The binder covers a mostly helical surface on a VRR-NUC domain-containing protein from a Verrucomicrobiaceae bacterium. Two target helices flank a short strand, presenting charged, polar and hydrophobic side chains to a 90-residue minibinder.

Target: MGPNPDKTMGTETEIQAAIRTLSRGNIRLFRNSSGLCECRGFPIHYGIPGKGGADLLGWTTVRIGPEHIGRAIAVFTSIEVKKPKEGPRENQEKWLTAVTVAGGIAGIAHSKYEAEQIISGF

Starting binder: NKEKEIRKKLYKVAKELKSLLEKKGKEGTPAYFSVEALVRVMRFIAKGEYSKEELEGIYEFLKSLEKKLKGDPEAKSLLKEMKKLVKMLQ

All structures and binding effects here are computed, not observed. Each candidate adds binder mutations to the baseline, the best design so far.

Problem: Would dropping the Val41→Glu, Phe61→Leu candidate mean missing a better binder?

Solution: No, predicted binding declines sharply, with no reliable pose. In the baseline's second helix, Val41 sits against target Thr97, Thr100 and Val101, while Phe61, in the third, touches that same Thr100. Burying a charge there is probably costly, though Leu61 may contribute.

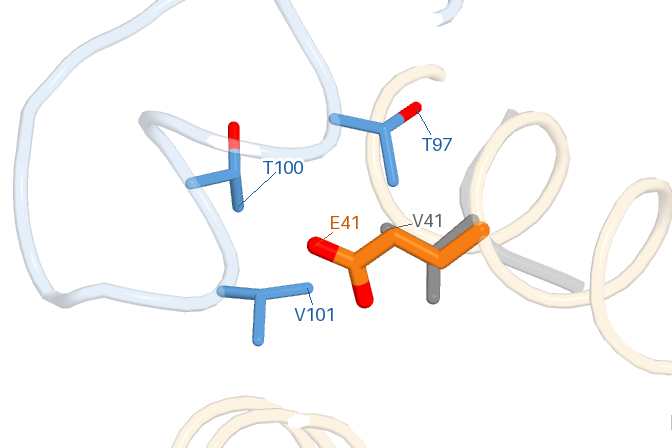
Val41→Glu beside target Thr97, Thr100 and Val101, with the old side chain gray, the new one orange and target residues blue. In every panel, a dashed line is a polar contact in that particular model; the text follows the consensus of the predictions, so the two can differ.

Problem: How does Pro30→Val with Ser34→Glu compare with the baseline?

Solution: It falls short in predicted affinity. Val30 keeps proline's contact with target Gln117 and adds Ser120, while Glu34 rests on target Gly121, which serine only grazed. These added contacts don't explain the decline.

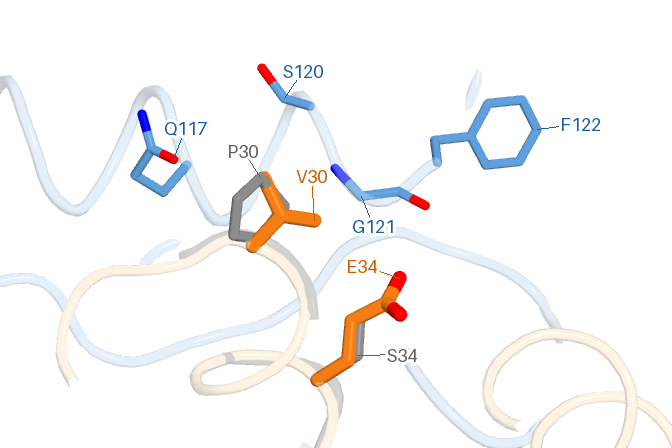
Pro30→Val and Ser34→Glu near target Gln117, Ser120 and Gly121.

Problem: With Ala31→Val and Ala37→Asn, does the binder hold on as well as before?

Solution: Yes, and the prediction is even better, so both carry forward. Position 31 makes no lasting contact either way. Ala37 hardly reached the target, but Asn37 hydrogen-bonds to the backbone of Ala106 in the target's strand, the likelier source of the gain.

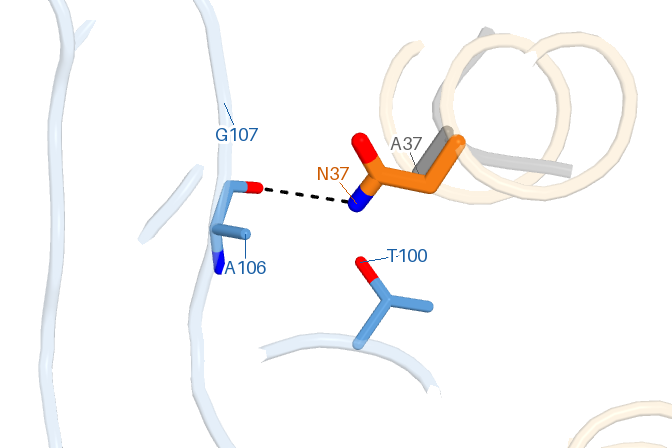
Ala37→Asn beside target Thr100, Ala106 and Gly107.

Problem: True or false: Phe33→Gln, Arg43→Lys and Phe61→Val together change binding very little.

Solution: False; predicted binding deteriorates badly. Gln33 keeps target Gln117 and Ile118 but loses Glu114. Lys43 retains the salt bridge to target Glu93 but not Glu90, and Val61 scarcely reaches target Thr100. Binder Glu56 also loses its bridge to target Arg63, so blame is hard to assign.

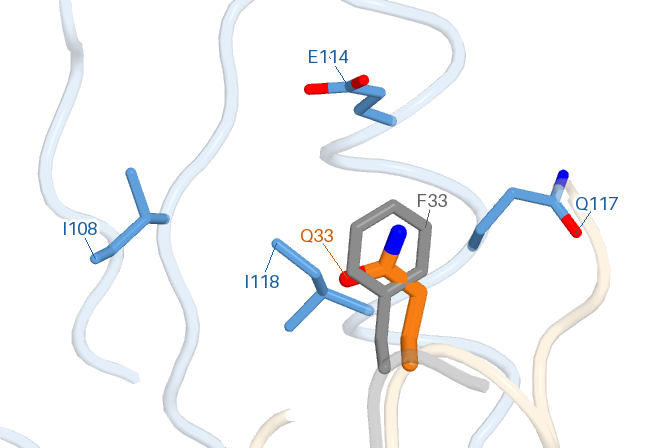
Phe33→Gln beside target Glu114, Gln117 and Ile118.

Problem: Is Glu56→Ala with Glu60→Lys a favorable change?

Solution: No, it is predicted to be unfavorable. Both third-helix glutamates form salt bridges with Arg63 in a target loop, and neither replacement keeps contact. That arginine appears to want an acidic partner.

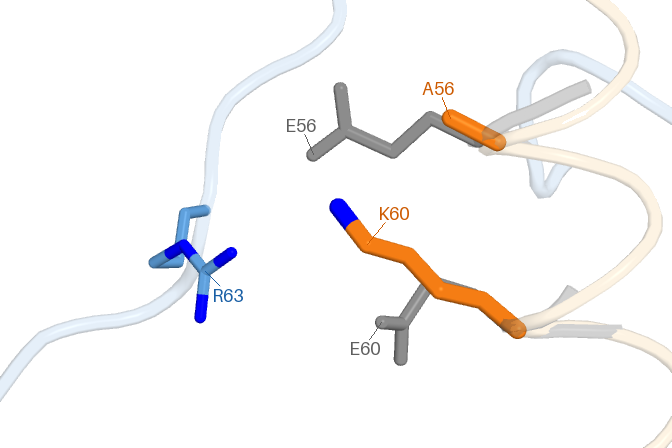
Glu56→Ala and Glu60→Lys near target Arg63.

Problem: Quick check on Arg40→Ala with Phe61→Ala: gain, loss or wash?

Solution: A large predicted loss, with no trustworthy pose. Arg40 lies across target Glu93, Leu96, Thr97 and Ile108, and Phe61 covers target Thr100. Two methyl groups probably cannot fill that space.

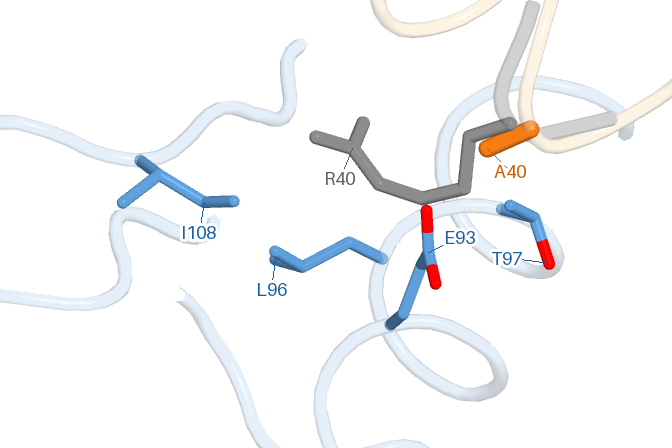
Arg40→Ala beside target Glu93, Leu96, Thr97 and Ile108.

Problem: Would skipping Glu49→Asp with Ile58→Val mean missing a better binder?

Solution: Yes, it is predicted to bind better and becomes the baseline. Glu49, in a binder loop, only brushed target Lys94; the shorter Asp49 nestles against it and forms a salt bridge. That plausibly outweighs Val58 drawing back from target Val101.

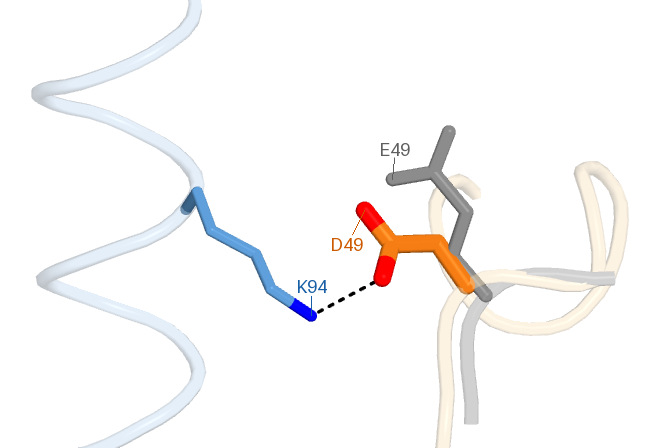
Glu49→Asp beside target Lys94.

Problem: How does Arg40→Glu with Gly57→Ala measure up?

Solution: It falls far below the baseline in predicted binding and finds no convincing pose. Glu40 would replace arginine's broad contact with a negative charge near target Glu93, suggesting repulsion. Gly57 only skimmed target Val101, and alanine's effect there is unresolved.

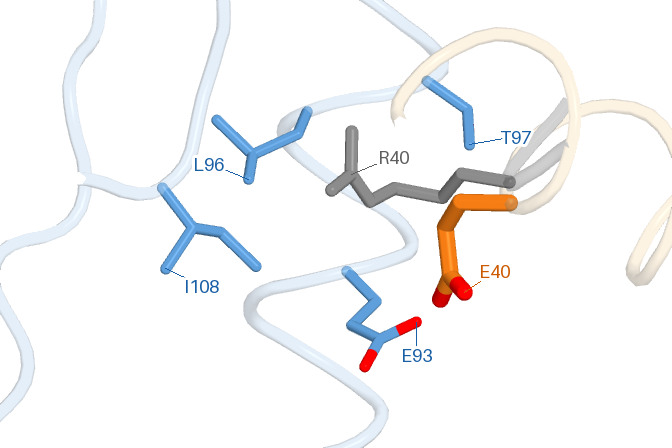
Arg40→Glu, laid onto the earlier design's pose, beside target Glu93, Leu96, Thr97 and Ile108.

Problem: Does the Val41→Ile, Glu54→Trp candidate still hold on as well?

Solution: Yes, about as well in the prediction, so the baseline stays. Ile41 touches the same target residues as valine, and Trp54 adds target Thr97 to the existing Val101 contact. Binder Asn37 gains target Thr100 while binder Arg40 loses Thr97, so the shifts may cancel.

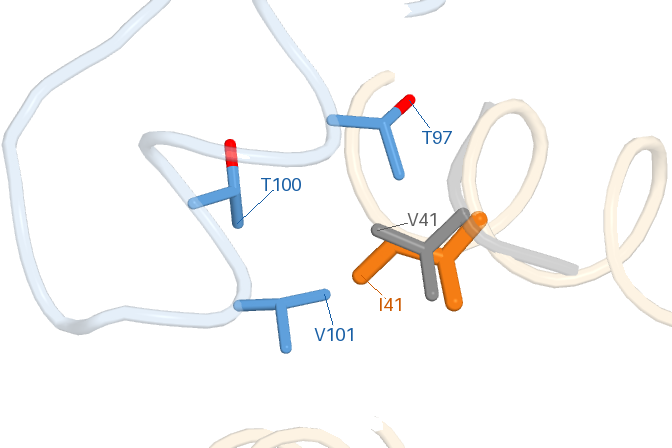
Val41→Ile beside target Thr97, Thr100 and Val101.

Problem: True or false: Arg40→His with Glu60→Asp makes little difference.

Solution: False; modelled binding drops steeply. Asp60 preserves the bridge to target Arg63. His40 hydrogen-bonds to target Glu93 and reaches Pro88, but gives up Leu96 and Thr97, while binder Arg43 and Phe44 both lose target Glu90. Histidine seems a poor substitute for arginine's long reach.

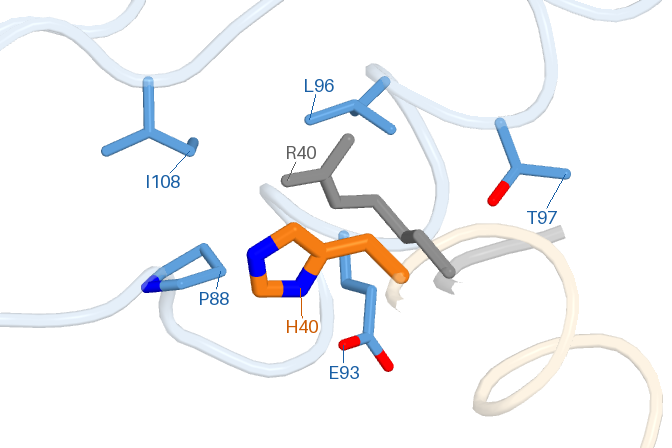
Arg40→His among target Pro88, Glu93, Leu96, Thr97 and Ile108.

Problem: Are Thr29→Asn, Arg43→Glu and Glu56→Asp favorable together?

Solution: No, they are predicted to be strongly unfavorable, leaving no dependable pose. Thr29 had little contact, and Asp56 keeps the charge that paired with target Arg63. The main suspect is Glu43, which puts an acid where arginine bridged target Glu90 and Glu93.

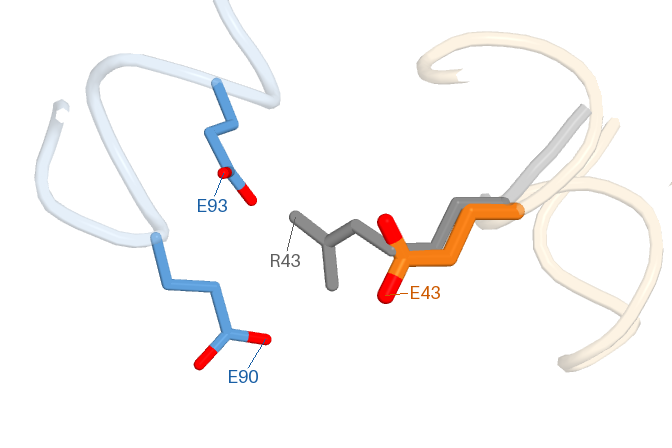
Arg43→Glu beside target Glu90 and Glu93.

Problem: Glu60→Asp with Phe61→Asn: gain, loss or wash?

Solution: A predicted wash, and neither is kept. Asp60 still bridges to target Arg63, and Asn61 swaps packing against target Thr100 for a hydrogen bond to its backbone. An aromatic ring is apparently optional here, and tolerance of Asp60 points to His40 in the earlier pairing.

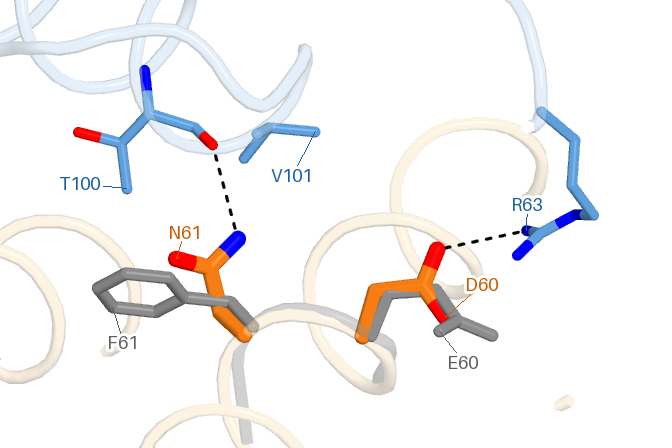
Glu60→Asp and Phe61→Asn near target Arg63, Thr100 and Val101.

Problem: Would passing over Arg40→Asn with Glu54→Leu cost us a better binder?

Solution: No, computed binding is much weaker. Asn40 keeps only Thr97 of arginine's target partners, Leu54 leaves target Val101, and binder Glu56 loses its bridge to target Arg63. Shortening position 40 again looks costly, although it never changes alone.

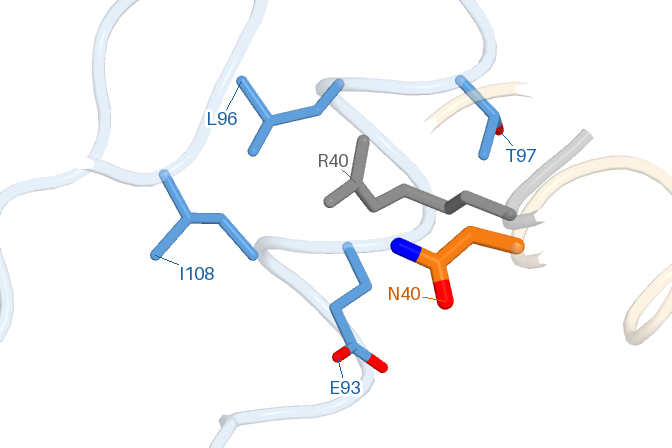
Arg40→Asn beside target Glu93, Leu96, Thr97 and Ile108.

Problem: How do Glu27→Arg, Ser34→Asn and Val41→Ile together compare with the baseline?

Solution: They outperform it in predicted affinity, and all three carry forward. Asn34 hydrogen-bonds to the backbone of target Gly121, which serine hardly reached. Ile41 keeps valine's partners, and position 27 still has no stable contact. Binder Asn37 gains packing on target Thr100, while binder Asp49 loses packing on target Lys94 but keeps its bridge. Since Ile41 appeared in a neutral candidate, Asn34 is a plausible, unproven contributor.

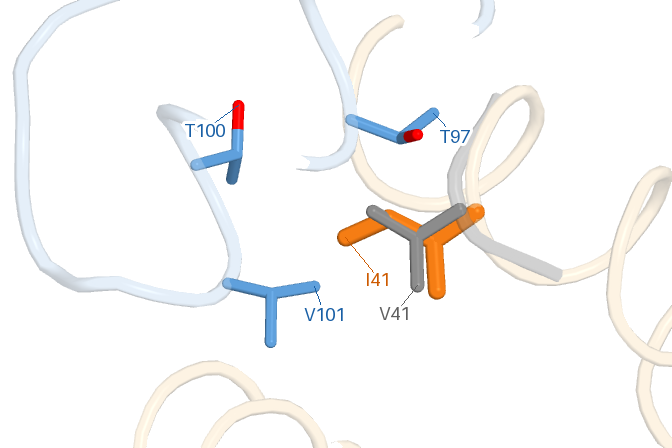
Val41→Ile against target Thr97, Thr100 and Val101.

Problem: With Arg43→Lys and Leu62→Ile, is the grip as good as before?

Solution: Yes, the predicted grip is about equal, and the baseline stands. Lys43 bridges to target Glu93 but not Glu90, while binder Arg40 gains a bridge to Glu93, perhaps compensating. Neither residue at 62 engages the target. Lys43 therefore seems unlikely to explain the earlier triple mutant's decline by itself.

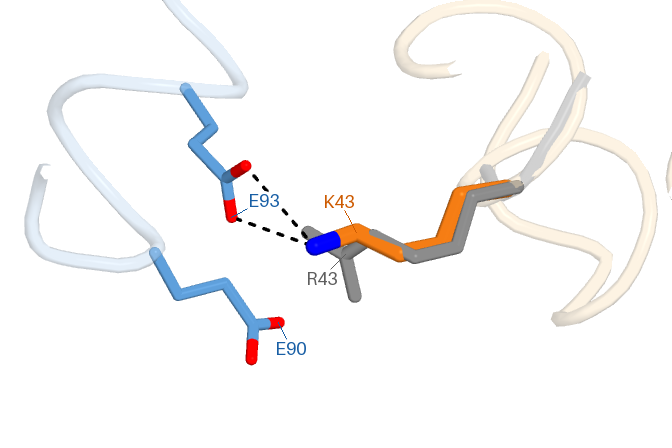
Arg43→Lys beside target Glu90 and Glu93.

Problem: True or false: Glu53→Ser, Glu60→Asp and Glu74→Asp barely alter binding.

Solution: True, by prediction, so none is adopted. Ser53 loses only a glancing contact with target Gly25, and position 74, in the fourth helix, stays off the interface. Asp60 again pairs with target Arg63, suggesting that charge matters more than length there.

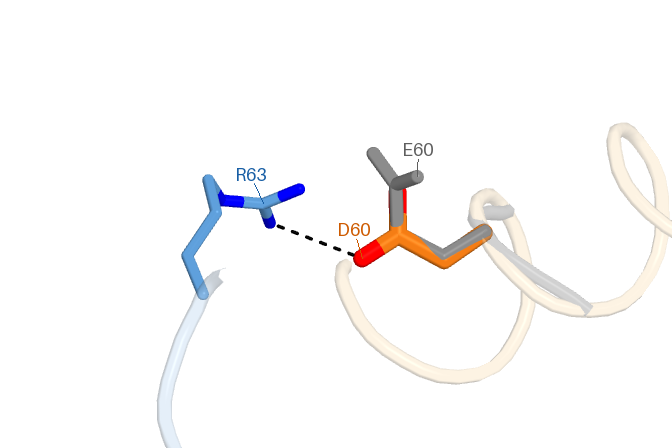
Glu60→Asp beside target Arg63.

Problem: Is Asn37→His with Phe44→Thr a favorable change?

Solution: No, it is predicted to be very unfavorable, and no credible pose emerges. Asn37 touched target Thr100 and bonded to the Ala106 backbone, while Phe44 spanned target Glu90, Glu93, Lys94 and Thr97. Histidine may fit the first spot poorly, and threonine is probably too small for the second.

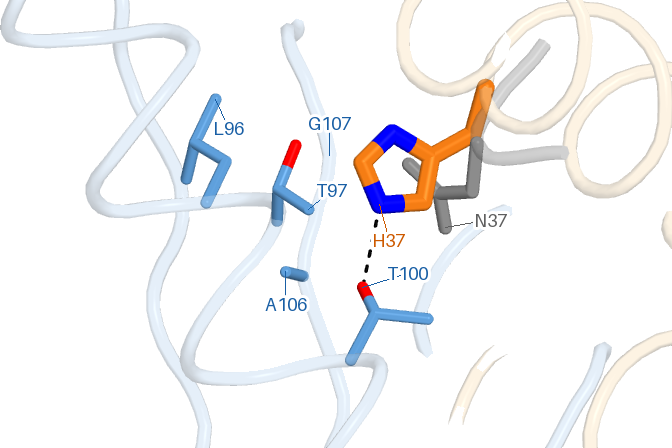
Asn37→His near target Thr100, Ala106 and Gly107.

Problem: Pro30→Ile with Phe61→Met: gain, loss or wash?

Solution: A heavy predicted loss, without a reliable pose. Pro30 rested on target Gln117 and Ser120, and Phe61 on target Thr100. Proline's rigidity may help set the start of the second helix, but the contacts cannot separate these mutations.

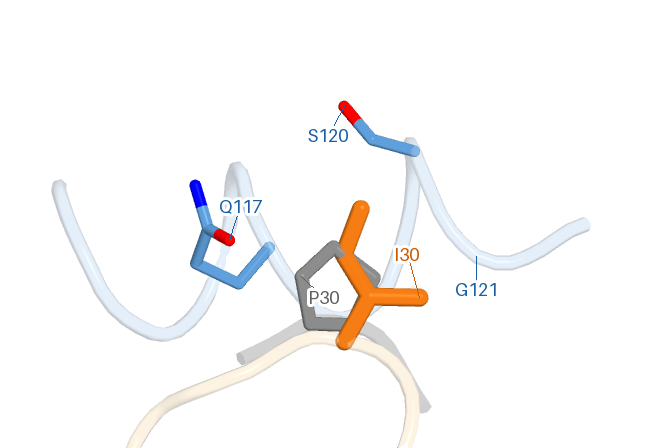
Pro30→Ile beside target Gln117, Ser120 and Gly121.

The best design combines Glu27→Arg, Ala31→Val, Ser34→Asn, Ala37→Asn, Val41→Ile, Glu49→Asp and Ile58→Val. It is predicted to bind far better than the start, with a confidently modelled interface.

Final binder: NKEKEIRKKLYKVAKELKSLLEKKGKRGTPVYFNVENLVRIMRFIAKGDYSKEELEGVYEFLKSLEKKLKGDPEAKSLLKEMKKLVKMLQ

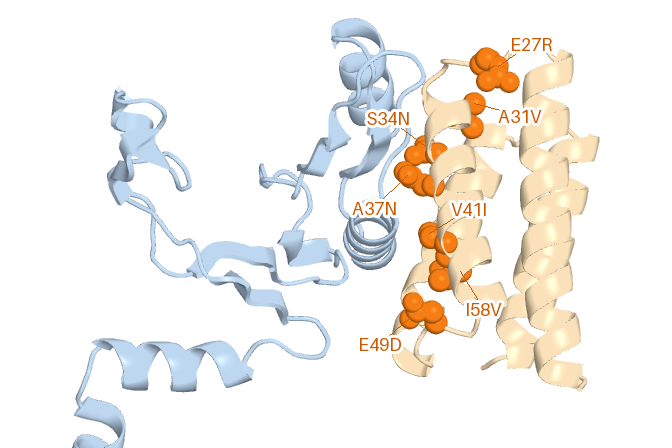
The final complex, with the target pale blue, the binder pale orange and side chains that differ from the start as orange spheres.

So what does this target want? The predictions favor an interface carried by the binder's second helix: Pro30 and Phe33 against the target helix bearing Gln117, a long Arg40 across target Leu96 and Ile108, valine or isoleucine at 41 over target Thr97, Thr100 and Val101, and a broad Phe44 beside them. Asparagines at 34 and 37 reach the target backbone at Gly121 and Ala106, and phenylalanine or asparagine serves at 61.

Around that core, the predictions favor complementary charges: arginine or lysine at 43 facing target Glu90 and Glu93, aspartate at 49 for target Lys94, and either acid at 60 for target Arg63. They disfavor acids at 40, 41 or 43, shorter residues at 40 or 44, replacing Pro30, and removing both acids near target Arg63. Because mutations arrive in groups, each of these preferences remains an inference.